Student: How does a small helical protein grip a greasy patch bordered by charges and a loop? The target is a response regulator from an unclassified Devosia, possibly just one domain of it.

Target: MMIPENCGVLVVEDEPLVALMIEDMLRDMGGAQIHVAHDQDSARASLEQHAPRLAVMDFNLGQNDSMSLVDACRGRGIAVIIASGYSADDLPLEVRTLPLLPKPFSFEQMSDAIAAALFGSGSA

Starting binder: MRIEEIIKYLEEGLKLLEEGKAPKELMEDLIEDLSVLHIIFEAYPDPKRFRRFLERVKEYYKNQ

Predicted structure:
């Protein structure tokens, strides 16, 4: 299993069906501790409560971007994957080095993003 | 769009997929504003995984 059993994962996605899809993908990859938040407030509460090691987050949660949430994750040493319908050119420079999942994405694209986020940028 | 209608489209997409057809034919008849269906159809080219996911969707909304 790609995701270690003790690796908590936070999914931040305001569309419930897409959140279910992402959770389903993560479970197929070995995710056992998956927490779903549909807005920034519940996502921040989950960071405090569950201490995840990985976050998969939609960059735009309604009217607000997720930059402050990304900063909170990075400050805690949490690996971040950005899921977005935006092109990389429309994202802030600070997040363009993070693994990106352009919507729509496949299981393979999610698997590659997780590998990049958890196991590094390809240094051997 | 109501969740019952979305589930109906997901069921039709699964049926097409089981017949060896692409659910994109269904999307060509739909309004482009149904981006959630596009995202899901693109994620599940395998009908066995799609069927399992659809069962999870139905269970989730049954308990709401």
């Amino acid at each position: 299993m790609m995701i270690p059993e003790n690796c908590g994962v936070l999914v931040v996605e305001d569309e419930p069906l897409v959140a279910l899809m992402i959770e389903d993908m993560l479970r197929d990859m070995g995710g056992a501790q998956i927490h779903v938040a549909h807005d920034q407030d519940s996502a921040r509460a989950s960071l405090e409560q569950h201490a995840p090691r990985l976050a998969v987050m939609d960059f735009n949660l309604g009217q607000n971007d997720s930059m402050s949430l990304v900063d909170a994750c990075r400050g805690r040493g949490i690996a971040v994957i950005i899921a977005s319908g935006y092109s990389a050119d429309d994202l802030p420079l600070e997040v363009r080095t993070l693994p990106l999942l352009p919507k729509p994405f496949s299981f393979e694209q999610m698997s590659d993003a997780i590998a990049a986020a958890l196991f590094g940028s390809g240094s051997a | 769009m109501r969740i019952e209608e979305i589930i109906k489209y997901l069921e039709e997409g699964l049926k097409l997929l089981e017949e060896g057809k692409a659910p994109k034919e269904l999307m060509e008849d739909l309004i482009e504003d149904l981006s959630v269906l596009h995202i899901i159809f693109e994620a599940y080219p395998d009908p066995k995984r799609f069927r399992r996911f659809l069962e999870r969707v139905k269970e989730y909304y049954k308990n709401q």

Tutor: It has to cover the nonpolar side chains without stranding polar groups away from water. The target offers helical L17, V18, L20, M21 and F107, acidic D24 and D28, and a loop running from K103 to S106. The starting binder meets them mainly with helices 3 and 4. Every structure and binding effect here is computed, not measured.

Student: Would the binder substitutions H38→S/E42→K tighten or loosen the grip?

Tutor: Loosen it, in the prediction. In helix 3, H38 rests against the target's P104, which the smaller serine only grazes. K42 keeps the glutamate's contact with P104 and adds F105, while binder R49 gains a salt bridge to target D28. Lost packing or the reversed charge could outweigh those gains. We keep the starting design.

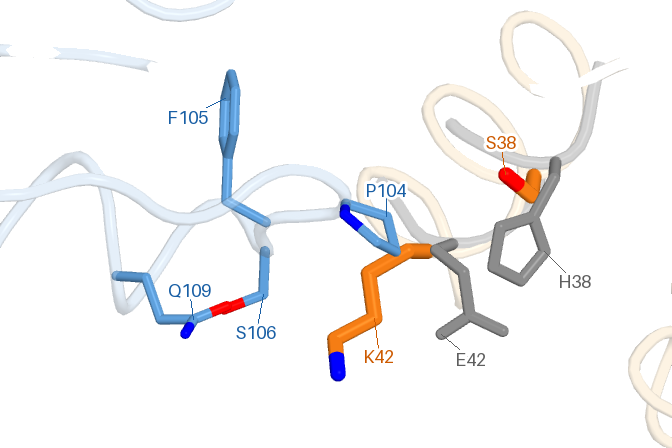
E42→K and H38→S near target P104, F105, S106 and Q109, with old side chains gray, new ones orange and target residues blue. Each close-up shows one of several predicted models, with close polar atoms joined by dashes; the description keeps to bonds found in a majority of the models.

Student: Is E28→K/E32→D tolerated without loss of affinity?

Tutor: Yes, and predicted affinity even improves. Neither helix 2 position holds a lasting contact with the target, before or after, so contacts don't explain it. Making the binder less negative might suit an acidic target, but that is conjecture. This becomes the best design so far.

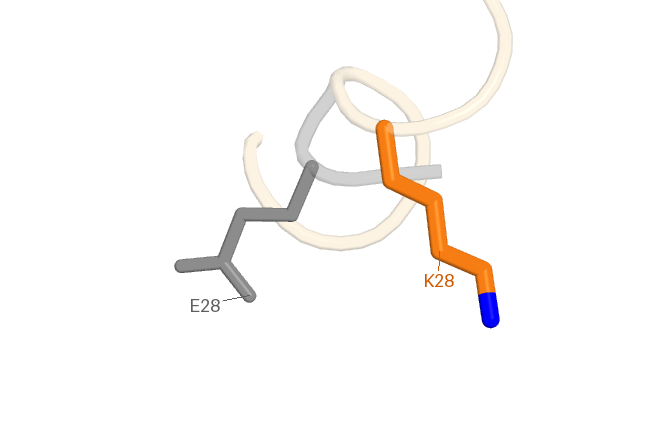
E28→K, with no target residue near enough to draw.

Student: If Y44→F/R49→K were the only difference from that design, would binding remain the same?

Tutor: No, it is expected to decrease. The binder's loop residue Y44 lies against target M21 and F107 and hydrogen-bonds to D24. Phenylalanine, lacking the hydroxyl, loses that bond and sits against M21, D24 and M25. In helix 4, K49 only brushes the F107 ring that arginine covered. Either loss could matter, and the pair is dropped.

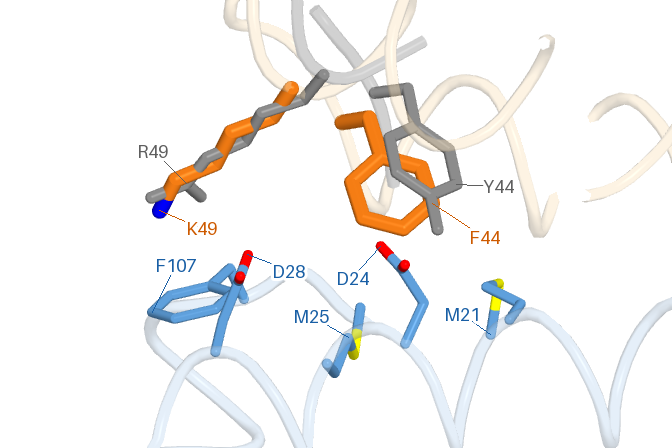
Y44→F and R49→K beside target M21, D24, M25, D28 and F107.

Student: What would I3→Y/Y44→W do to the grip?

Tutor: Loosen it sharply, by prediction. Position 3 in helix 1 gives up a faint contact with target L17. W44 reaches M21, D24 and M25 but makes no hydrogen bond, and both it and binder R49 are out of contact with F107. The bulkier ring may be disturbing this corner, though Y3 could share the blame.

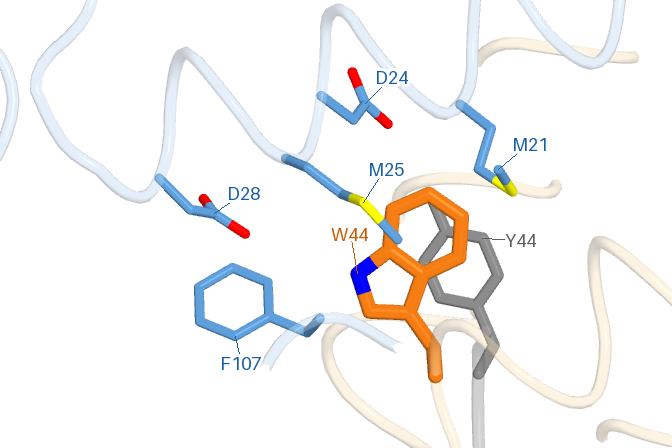
Y44→W among target M21, D24, M25, D28 and F107.

Student: Is Y44→F/P45→D tolerated?

Tutor: Yes, with predicted affinity about unchanged. F44 keeps only target M21, and its loop neighbor at 45 stays off the target either way. So the hydrogen bond to D24 looks dispensable here. That casts suspicion on R49→K in the earlier pair, unless D45 is compensating. With no clear gain, neither substitution is kept.

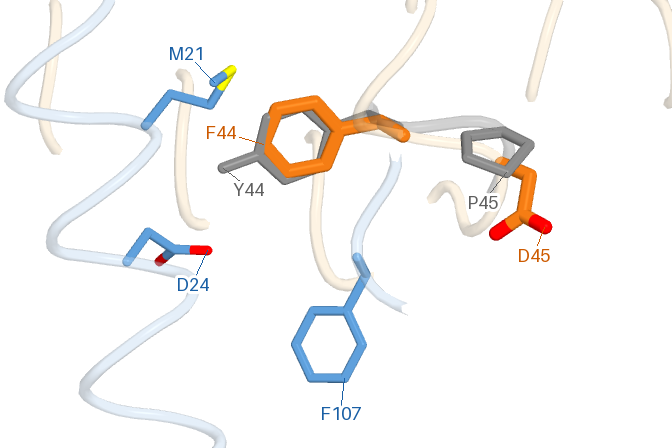
Y44→F and P45→D near target M21, D24 and F107.

Student: With I6→A/I39→Q, would binding stay the same?

Tutor: No, it is predicted to increase. Alanine in helix 1 nearly lets go of target L17. In helix 3, I39 touched target V18, M21 and K103; glutamine keeps the first two, lies along P104 and F105, and hydrogen-bonds to the F105 backbone. Binder V36 also gains V18, and E42 gains F105. An amide can satisfy a backbone group as isoleucine cannot, which plausibly explains the gain, though the substitutions aren't separated. Both join the best design so far.

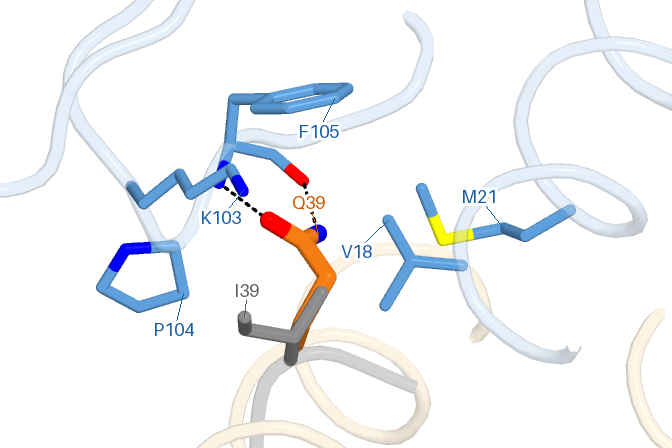
I39→Q with target V18, M21, K103, P104 and F105.

Student: Would D33→Y/E42→K tighten or loosen the grip?

Tutor: Loosen it greatly, in the model, which no longer places the binder reliably. D33 in helix 2 had no regular target contact, while E42 lay against target P104 and F105. Without a trustworthy structure, I can't say what the new side chains do.

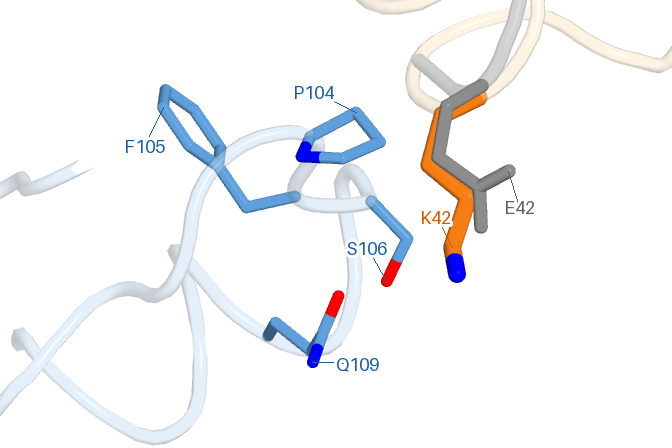
E42→K by target P104, F105, S106 and Q109.

Student: Can the binder take H38→T/V57→Q without losing affinity?

Tutor: No, predicted affinity falls steeply, and again the binding arrangement is uncertain. H38 covered target P104, and V57 in helix 4 nestled against L17 and L20. A polar amide may be ill suited to those leucines, but threonine's part is unknown.

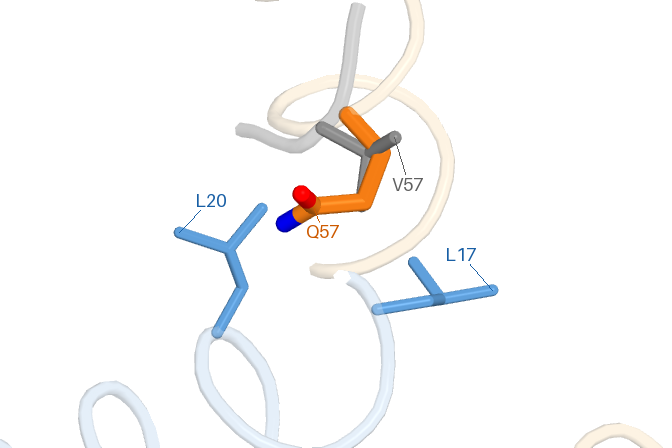
V57→Q next to target L17 and L20.

Student: If only Y44→H/Y61→M changed, would binding remain the same?

Tutor: No, it is expected to drop a long way, with no dependable model of the complex. Y44 had supplied contact with target M21 and the bond to D24; Y61 in helix 4 only skimmed P16, L17 and L20. Those old contacts don't reveal which replacement does the harm.

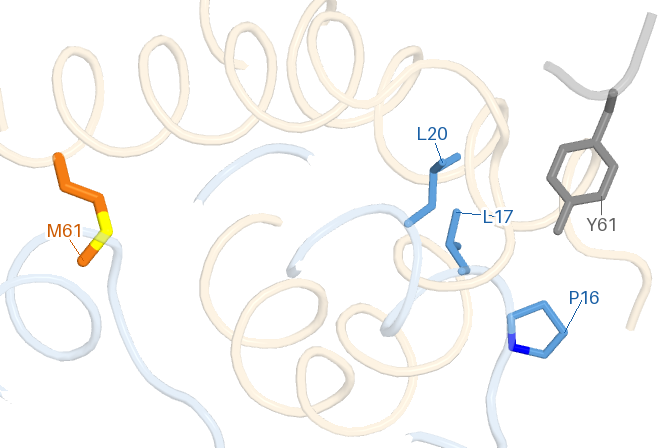
Y61→M near target P16, L17 and L20, with the candidate overlaid on the earlier design's pose.

Student: Is the grip tighter or looser with E42→K/Y60→H?

Tutor: Looser, as computed. K42 retains target P104 and F105 and adds S106. In helix 4, H60 still meets L20, as tyrosine did. No contact disappears, so the cause may be the charge reversal, or a smaller, more polar ring covering the leucine less well.

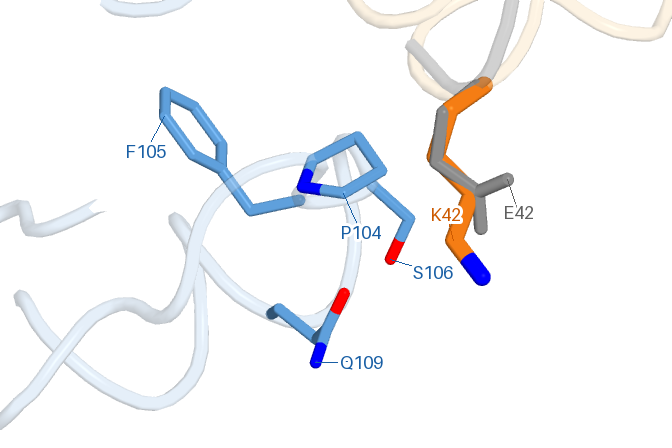
E42→K alongside target P104, F105, S106 and Q109.

Student: Is E5→K/E42→K tolerated?

Tutor: No, much of the predicted affinity is lost. Position 5 in helix 1 stays clear of the target, and K42 again adds S106 to P104 and F105. Contacts don't account for this. Lysine at 42 recurs in weaker candidates, so it is suspect, although never tested alone. Evidently, making the binder more positive is no general recipe.

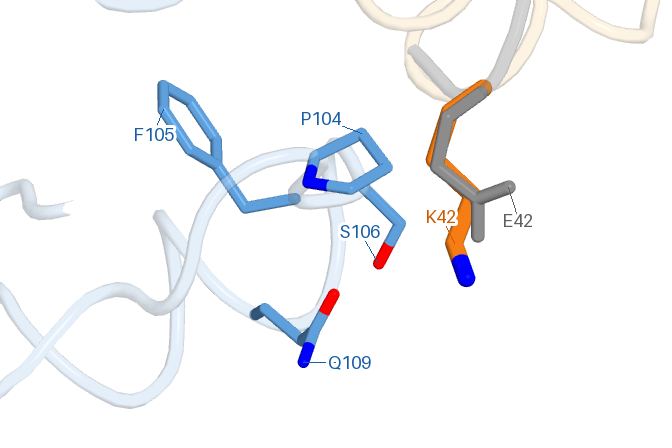
E42→K facing target P104, F105, S106 and Q109.

Student: Would binding remain the same with L26→V/H38→A?

Tutor: Yes, about the same in the prediction. Position 26 in helix 2 is away from the interface, and alanine at 38 keeps only a trace of histidine's contact with target P104. That packing seems expendable, which makes the partner substitutions likelier culprits in the serine and threonine candidates. The best design so far stands.

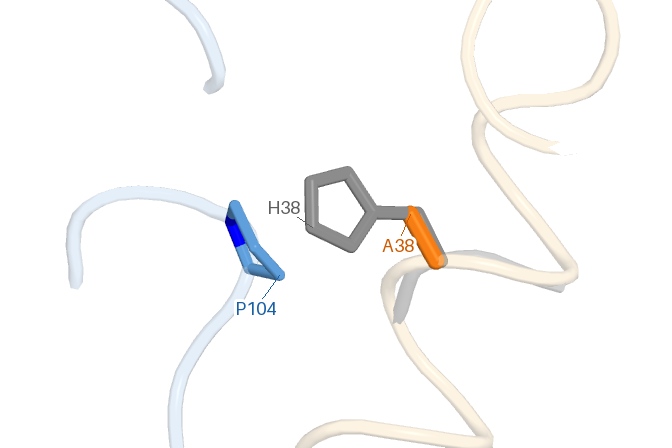
H38→A beside target P104.

Student: Would A6→I/Q39→E tighten or loosen the grip?

Tutor: Loosen it, the prediction says. I6 regains target L17, as does binder Y61. E39 forms a salt bridge with target K103 and still touches P104, but loses V18, M21 and the F105 backbone bond. Binder V36 also loses E15 and V18, and I40 loses L17. Charged glutamate cannot donate a hydrogen bond as glutamine can, and it may pull away from the greasy patch toward the lysine.

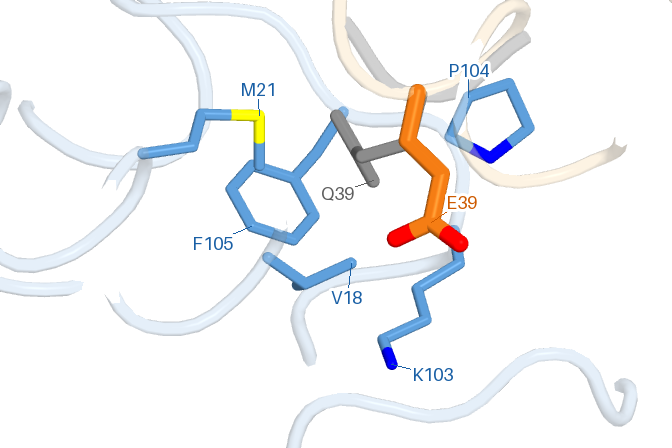
Q39→E amid target V18, M21, K103, P104 and F105.

Student: Does affinity survive E42→L/V57→A?

Tutor: No, the predicted loss is large. L42 touches target P104 and F105 just as glutamate did, whereas A57 scarcely reaches the L17 and L20 that valine covered. A gap over those leucines is a reasonable explanation, though losing the charge at 42 may contribute.

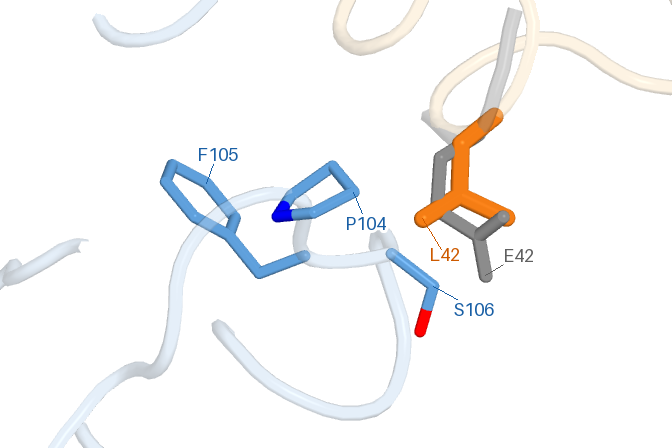
E42→L against target P104, F105 and S106.

Student: If I40→L/R52→N were the only difference, would binding hold steady?

Tutor: No, it is computed to decrease greatly. I40 in helix 3 spans target L17 and M21; leucine keeps only M21. N52 in helix 4 loses arginine's faint contact with D28. Binder A43 and Y44 gain F107, while F53 loses D24. The differently branched leucine may shift how the helices sit, but asparagine, which favors helices less than arginine, could too.

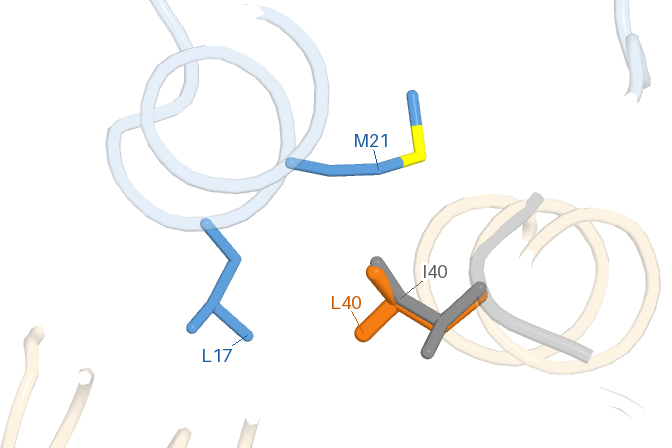
I40→L by target L17 and M21.

Student: Would H38→K/Q39→E tighten or loosen the grip?

Tutor: Loosen it, according to the model. K38 only grazes target P104. E39 again trades V18, M21 and the F105 backbone bond for a salt bridge to K103, and binder E42 loses F105. Seeing the same trade with a different partner substitution suggests that the salt bridge is a poor exchange.

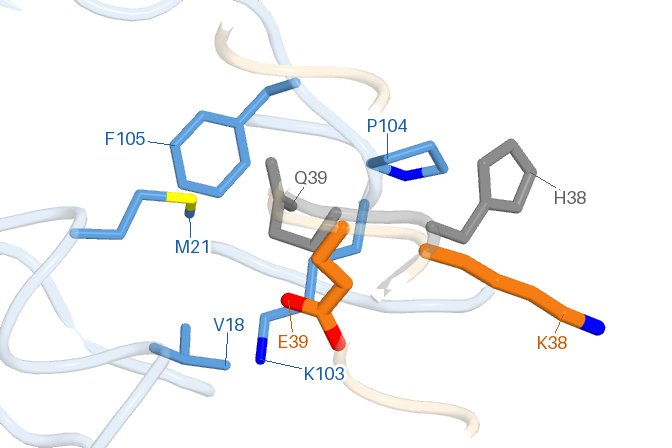
Q39→E and H38→K near target V18, M21, K103, P104 and F105.

Student: Which design comes out best overall?

Tutor: The one carrying I6→A/E28→K/E32→D/I39→Q. It is predicted to bind better than the start, with a confidently modelled interface.

Final binder: MRIEEAIKYLEEGLKLLEEGKAPKELMKDLIDDLSVLHQIFEAYPDPKRFRRFLERVKEYYKNQ

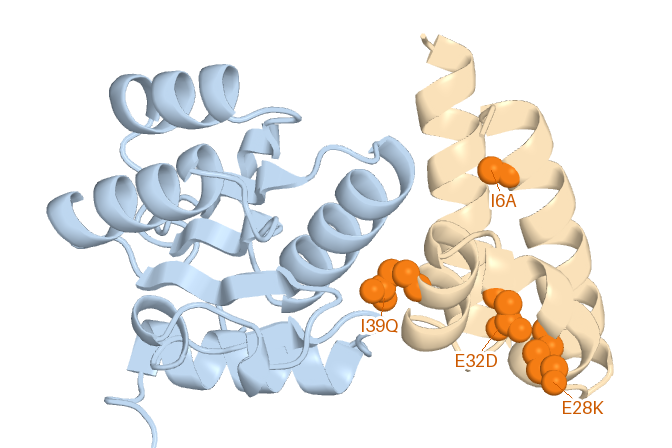
The whole final complex, with the target pale blue, the binder pale orange and side chains that differ from the start as orange spheres.

Student: So what does this target want from a binder?

Tutor: The predictions favor close nonpolar cover for target L17, V18, L20 and M21, supplied by binder V36, I40, A43, F53, V57 and Y60. At binder position 39 they favor a neutral amide that lies on this patch while bonding to the target's F105 backbone. They also favor keeping E42 by the target's loop, R49 against target F107, and tyrosine or phenylalanine at 44 over target M21. Position 38 seems to need little bulk.

The weaker predicted binders argue against glutamate at 39, lysine or leucine at 42, tryptophan or histidine at 44, leucine at 40, and a smaller or polar residue at 57. Every substitution came paired with another, so these preferences remain inferences. Still, the predictions lean toward keeping the greasy patch covered, even when giving some of it up would buy a salt bridge.